# Nanobody mutations at a helical site on a cytoplasmic protein

The target is a cytoplasmic protein, or possibly one domain of it. Its site is largely helical and combines a hydrophobic patch with charged, mostly acidic residues. The binder is a 118-residue nanobody (VHH). All structures and outcomes here are model predictions rather than experimental findings.

Target sequence: MNATREYCLSKRKATEDSPDGWNATCMRLNNKIFAIVNHEEGEKAAITLKCDPELALRLREEYPETIIPGYHMNKKHWNTVYIHKDVEQVQINKMIDWSYDLVLQSFSKKKQQELLY

Starting nanobody: QVQLVESGGGLVQPGGSLRLSCAASGFTLGYYAMTWVRQAPGKGPEWIAVISILGTIRRTDSTKGRFTISRDNAKNTLYLQMTSLKPEDTALYYCAKLKQKSRTIDYRGPGTQVTVSS

Numbering is sequential along each chain and follows no antibody scheme. The binder's CDR1 meets target Asp52, Glu54, Leu55 and Arg58, CDR2 covers the patch around Leu59, Met95 and Trp98, and CDR3 reaches Glu61 and Glu62. Each variant is built from and compared with the reference, the best design so far.

## 1. R103Y

R103Y is predicted to be neutral and is not retained. In CDR3, the arginine's salt bridge to target Glu62 becomes a hydrogen bond plus packing, apparently an even trade.

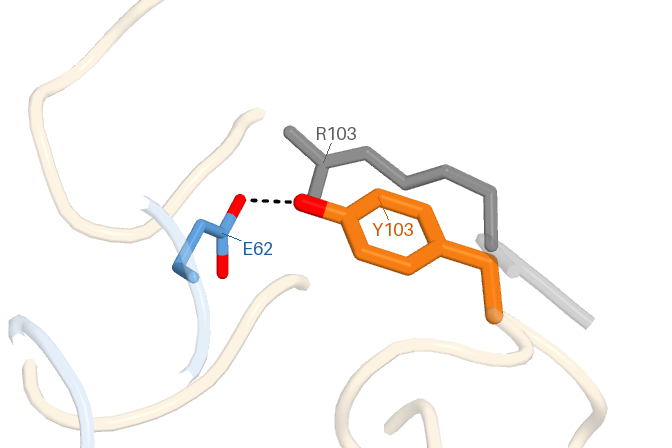
R103Y beside target Glu62, with the old side chain in gray, the new one in orange and the target in blue. Throughout, dashed lines are the polar contacts of just the one model drawn; the text counts only contacts that most of the models share.

## 2. Y31K and I53W

Together, Y31K and I53W are computed to be strongly unfavorable. In the reference, binder Tyr31 hydrogen-bonds to target Asp52 and rests against Glu54 and Leu55, while binder Ile53 contacts target Arg58, Leu59 and Glu62. The variant cannot be placed reliably, and neither mutation can be singled out.

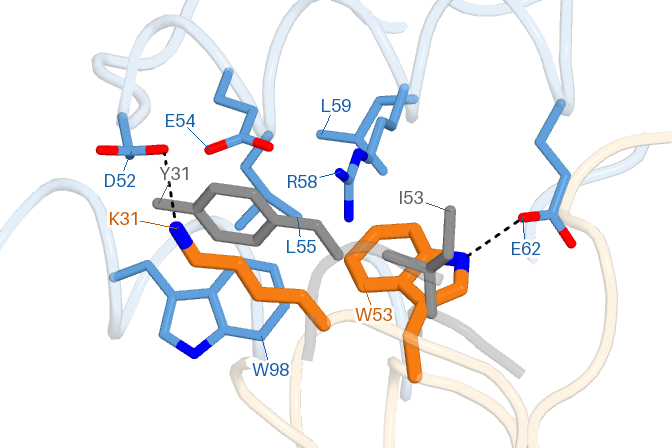
Y31K and I53W with target residues including Asp52, Leu55, Arg58 and Leu59.

## 3. L54A

L54A is predicted to diminish binding sharply. Leu54 of CDR2 nestles among target Leu59, Tyr63, Val87, Gln91, Met95 and Trp98. Alanine is probably too small to fill this largely hydrophobic patch, and no dependable pose emerges.

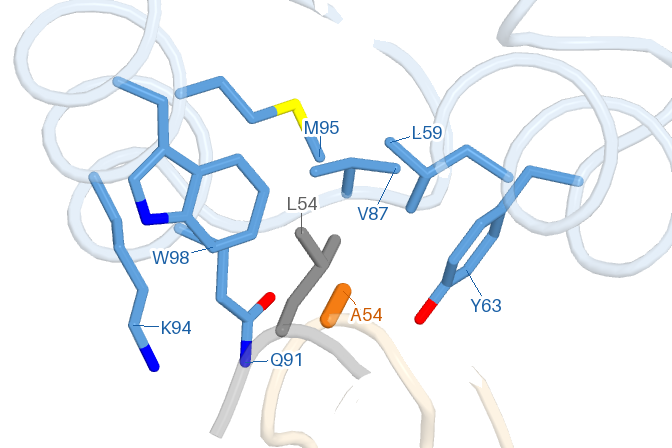
L54A with target residues including Leu59, Tyr63, Met95 and Trp98.

## 4. Q100L and K101R

The variant with Q100L and K101R is predicted to bind better and becomes the reference. In CDR3, Gln100 contacts target Glu61, whereas leucine also reaches Arg58 and Glu62. Binder Lys101 only grazes Glu61, but arginine lies against target Pro64 and forms a backbone hydrogen bond to Glu62. Binder Tyr31 also gains contact with target Arg58. The broader packing may explain the gain, which belongs to the pair.

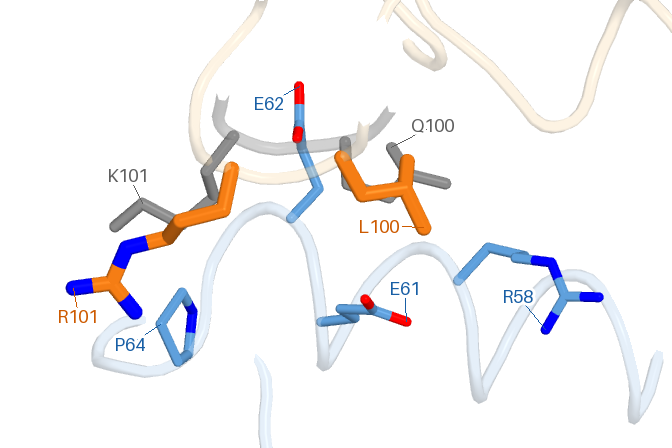
Q100L and K101R with target Arg58, Glu61, Glu62 and Pro64.

## 5. T56I

T56I is predicted to be highly deleterious. Thr56 of CDR2 hydrogen-bonds to target Gln91, which isoleucine, lacking a hydroxyl, merely touches. Other contacts disappear too, including binder Leu54 with target Val87 and the backbone bond from binder Arg101 to Glu62, suggesting that the added bulk disturbs the fit.

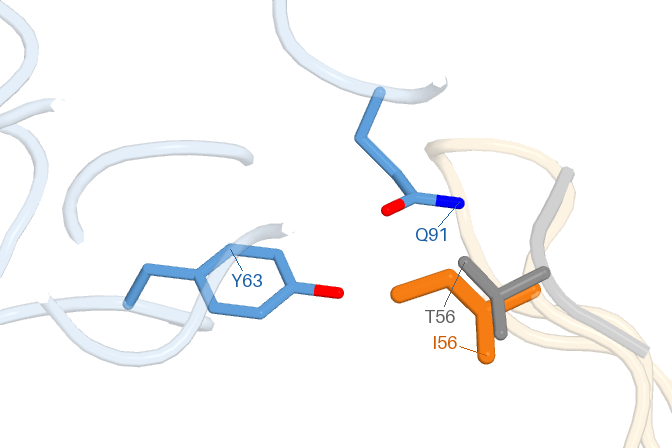
T56I with target Tyr63 and Gln91.

## 6. L54Y and L100E

With L54Y and L100E, the nanobody is much less likely to bind, by the model. The pose shifts: binder Tyr54 lacks the leucine's contacts with target Leu59, Tyr63 and Val87, and binder Ile53 leaves target Arg58 and Leu59. Binder Glu100 makes a backbone hydrogen bond to target Glu62 but brings like charges together. Either ring size or repulsion could contribute.

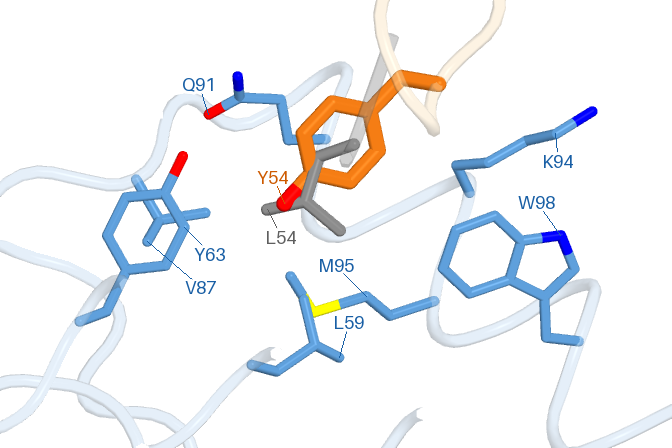
L54Y with target residues including Leu59, Lys94, Met95 and Trp98.

## 7. Y31R and L100K

Combining Y31R with L100K is predicted to diminish binding greatly. Flexible cations replace binder Tyr31, which bonds to target Asp52, and binder Leu100, which lies along target Arg58, Glu61 and Glu62. No reliable pose results, suggesting that positive charge does not replace fit, even near acidic residues.

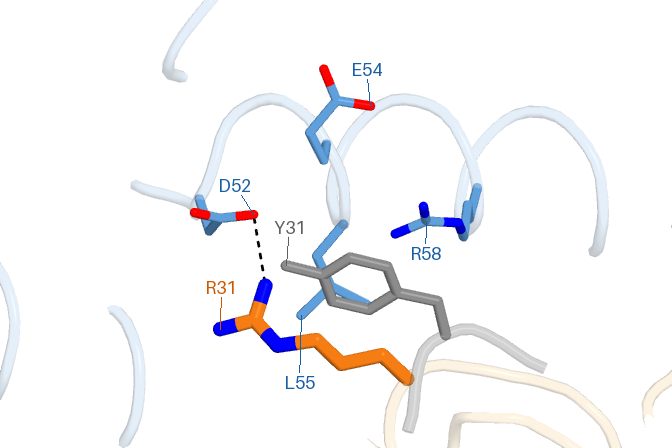
Y31R with target Asp52, Glu54, Leu55 and Arg58.

## 8. Y32K

Y32K is computed to be very unfavorable. In the reference, Tyr32 of CDR1 packs against target Arg58 and hydrogen-bonds to it. Lysine removes the ring and would put a positive charge near that arginine, although the variant's placement is too uncertain to interpret.

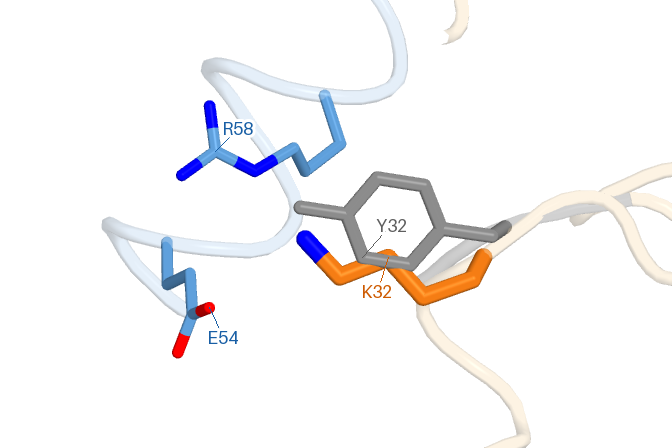
Y32K with target Glu54 and Arg58.

## 9. Y32N and R58Y

The variant carrying Y32N and R58Y is predicted to bind far worse. Binder Asn32 hardly reaches target Arg58, and binder Arg101 loses its backbone bond to Glu62. The binder's own position 58, in CDR2, has no stable target contact before or after, so the lost ring at 32 is the likelier, though unproven, cause.

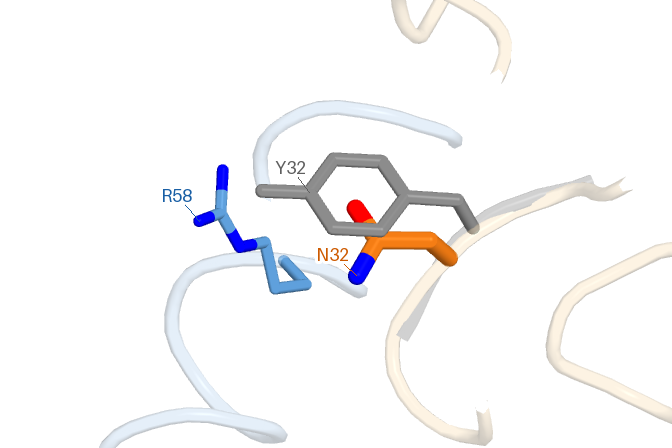
Y32N with target Arg58.

## 10. T56V and L100N

T56V with L100N is predicted to be neutral, leaving the reference unchanged. Binder Val56 touches target Gln91 without a hydrogen bond, and binder Asn100 keeps target Glu61 and Glu62 but loses Arg58. Valine is close to threonine in size, so size may matter more than the hydroxyl at position 56.

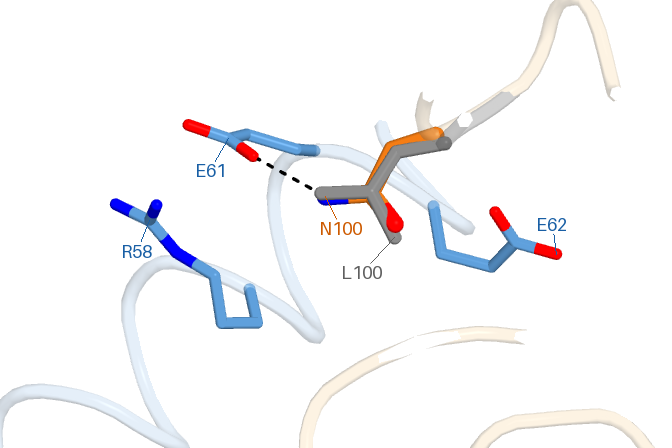
L100N with target Arg58, Glu61 and Glu62.

## 11. Y32Q

By the model, Y32Q makes binding much less likely. The variant has no trustworthy pose. Glutamine can form hydrogen bonds but presumably cannot replace the flat aromatic surface that binder Tyr32 offers target Arg58.

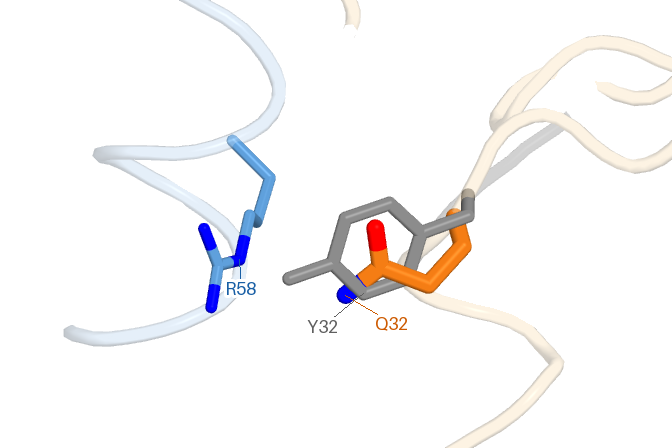
Y32Q with target Arg58.

## 12. Y32A and S52N

Y32A and S52N are jointly predicted to be strongly deleterious. In CDR2, Ser52 only brushes target Tyr63 and Gln91, whereas asparagine hydrogen-bonds to Tyr63. However, binder Ala32 loses target Arg58, and binder Leu100 and Arg101 lose interactions with Glu62. These losses appear to outweigh the new bond.

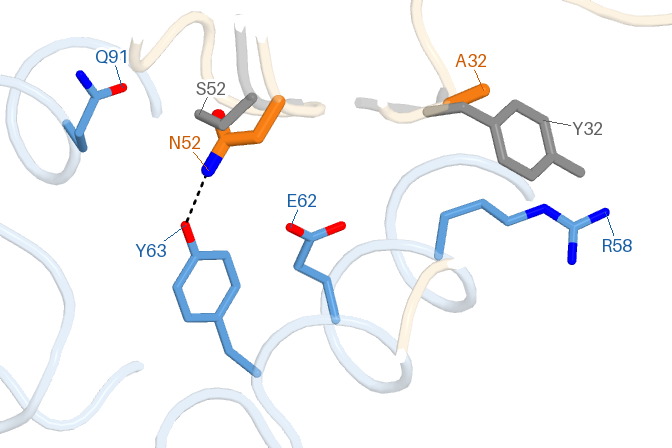
Y32A and S52N with target Arg58, Glu62, Tyr63 and Gln91.

## 13. R103Y

R103Y, now alongside binder Leu100 and Arg101, is predicted to boost binding and joins the reference. Again, a hydrogen bond and packing replace the salt bridge to target Glu62. Arg101 gains contact with target Glu61, while binder Tyr32 loses its hydrogen bond to target Arg58 but stays packed against it. The contrast with variant 1 suggests that the benefit depends on the neighboring CDR3 residues.

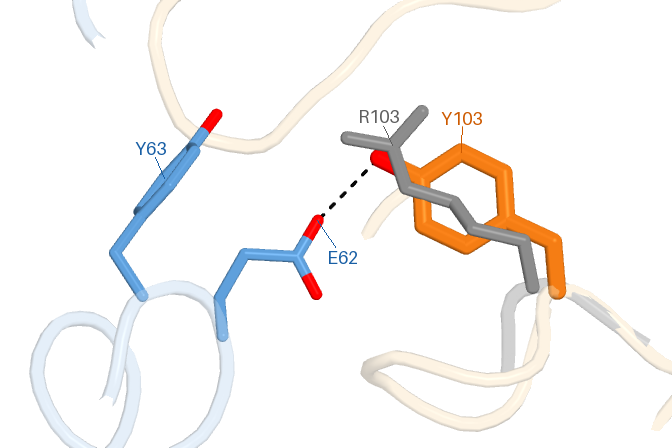
R103Y with target Glu62 and Tyr63.

## 14. T56I and R101M

T56I plus R101M is computed to be highly unfavorable. Binder Ile56 contacts target Tyr63 and Gln91 without the threonine's hydrogen bond. Binder Met101 keeps target Glu61 but gives up Glu62 and Pro64, along with a charge suited to this acidic stretch. New hydrogen bonds from binder Tyr32, Ser52 and Ile53 evidently do not compensate.

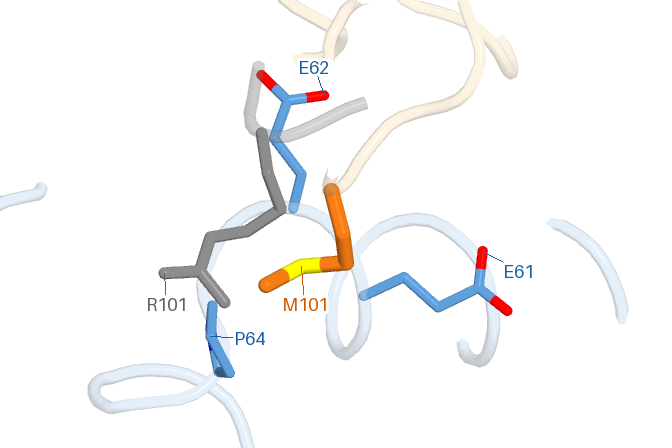
R101M with target Glu61, Glu62 and Pro64.

## 15. A33Y and Y103R

With A33Y and Y103R, the nanobody is predicted to bind much worse. Ala33 of CDR1 makes no lasting contact, whereas tyrosine packs against and hydrogen-bonds to target Glu62. Binder Arg103 restores the salt bridge to that same glutamate. Undoing R103Y plausibly costs something, but the contacts do not explain so large a drop.

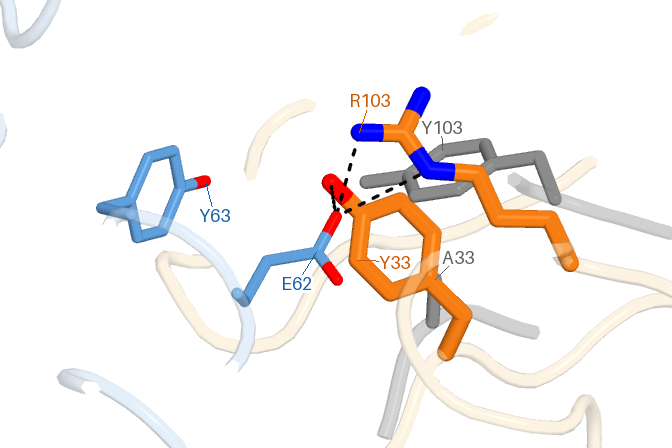
A33Y and Y103R with target Glu62 and Tyr63.

## 16. Y31F and L100Q

The pair Y31F and L100Q is predicted to be deleterious. Binder Phe31 still lies against target Glu54 and Leu55 but loses the Asp52 hydrogen bond and the Arg58 contact. Binder Gln100 exchanges packing on target Arg58 for a hydrogen bond to its backbone. Either change could be responsible.

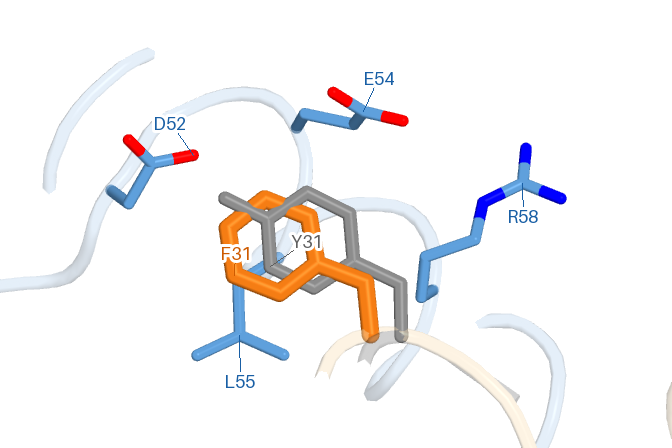
Y31F with target Asp52, Glu54, Leu55 and Arg58.

## 17. I53D and L54Y

I53D with L54Y is predicted to diminish binding. The nanobody adopts a different pose, in which its Asp53 forms a salt bridge with target Lys94 and its Tyr54 leans on the same lysine. Both positions abandon their contacts around target Leu59, consistent with that patch preferring aliphatic side chains.

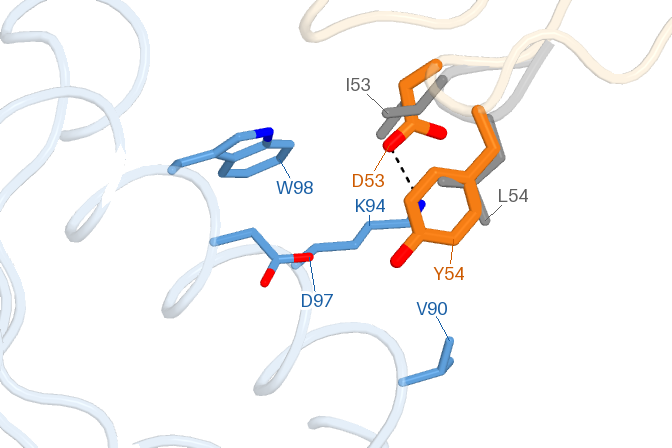
I53D and L54Y near target Val90, Lys94, Asp97 and Trp98, with the old binder laid onto the new pose.

## 18. T56Y and L100Y

T56Y and L100Y together are computed to be very unfavorable. Binder Tyr56 loses the threonine's hydrogen bond and only skims target Glu88 and Gln91. Binder Tyr100 covers target Arg58, Glu61 and now Glu62, while binder Tyr31 loses target Arg58. Excess bulk at 56 is a plausible cause, but it is not isolated here.

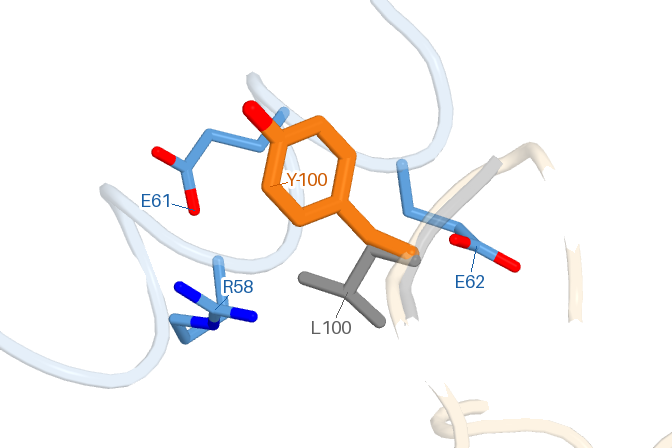
L100Y with target Arg58, Glu61 and Glu62.

## Final design and target preferences

The best design is variant 13, carrying Q100L, K101R and R103Y. It is predicted to bind far better than the starting nanobody, with moderate confidence in the modelled interface.

Final nanobody: QVQLVESGGGLVQPGGSLRLSCAASGFTLGYYAMTWVRQAPGKGPEWIAVISILGTIRRTDSTKGRFTISRDNAKNTLYLQMTSLKPEDTALYYCAKLKLRSYTIDYRGPGTQVTVSS

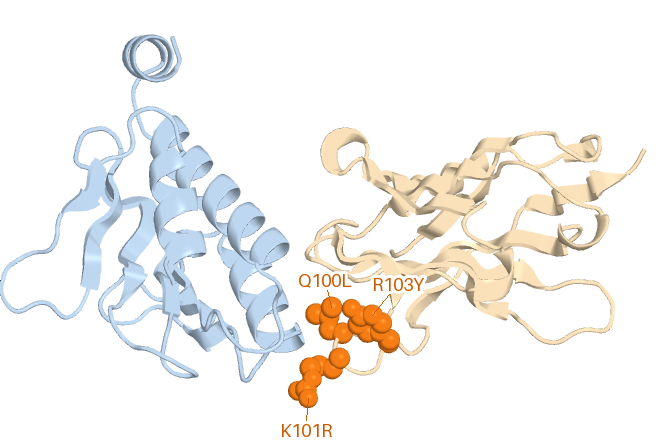
The final complex, with the target in pale blue, the binder in pale orange and side chains that differ from the start as orange spheres.

The predictions favor an aliphatic CDR2 core, with binder Leu54 in the patch around target Leu59, Met95 and Trp98, and binder Ile53 alongside. Position 56 appears to need a small residue facing target Gln91: threonine, or valine in the one pairing examined. In CDR1, they favor the Tyr32 ring against target Arg58 and Tyr31 bonded to target Asp52, although position 31 is only ever mutated in pairs. In CDR3, the preferred combination is Leu100, Arg101 and Tyr103, which adds packing around target Glu61 and Glu62 while keeping a positive charge nearby.

The predictions disfavor shrinking binder Leu54, replacing Tyr32 with a small or nonaromatic polar residue, and enlarging position 56. Paired mutations that put aromatic bulk at 53 or 54, or charge at 31, 53 or 100, also fare poorly. Across these variants, extra hydrogen bonds or salt bridges do not make up for lost packing in CDR1 and CDR2.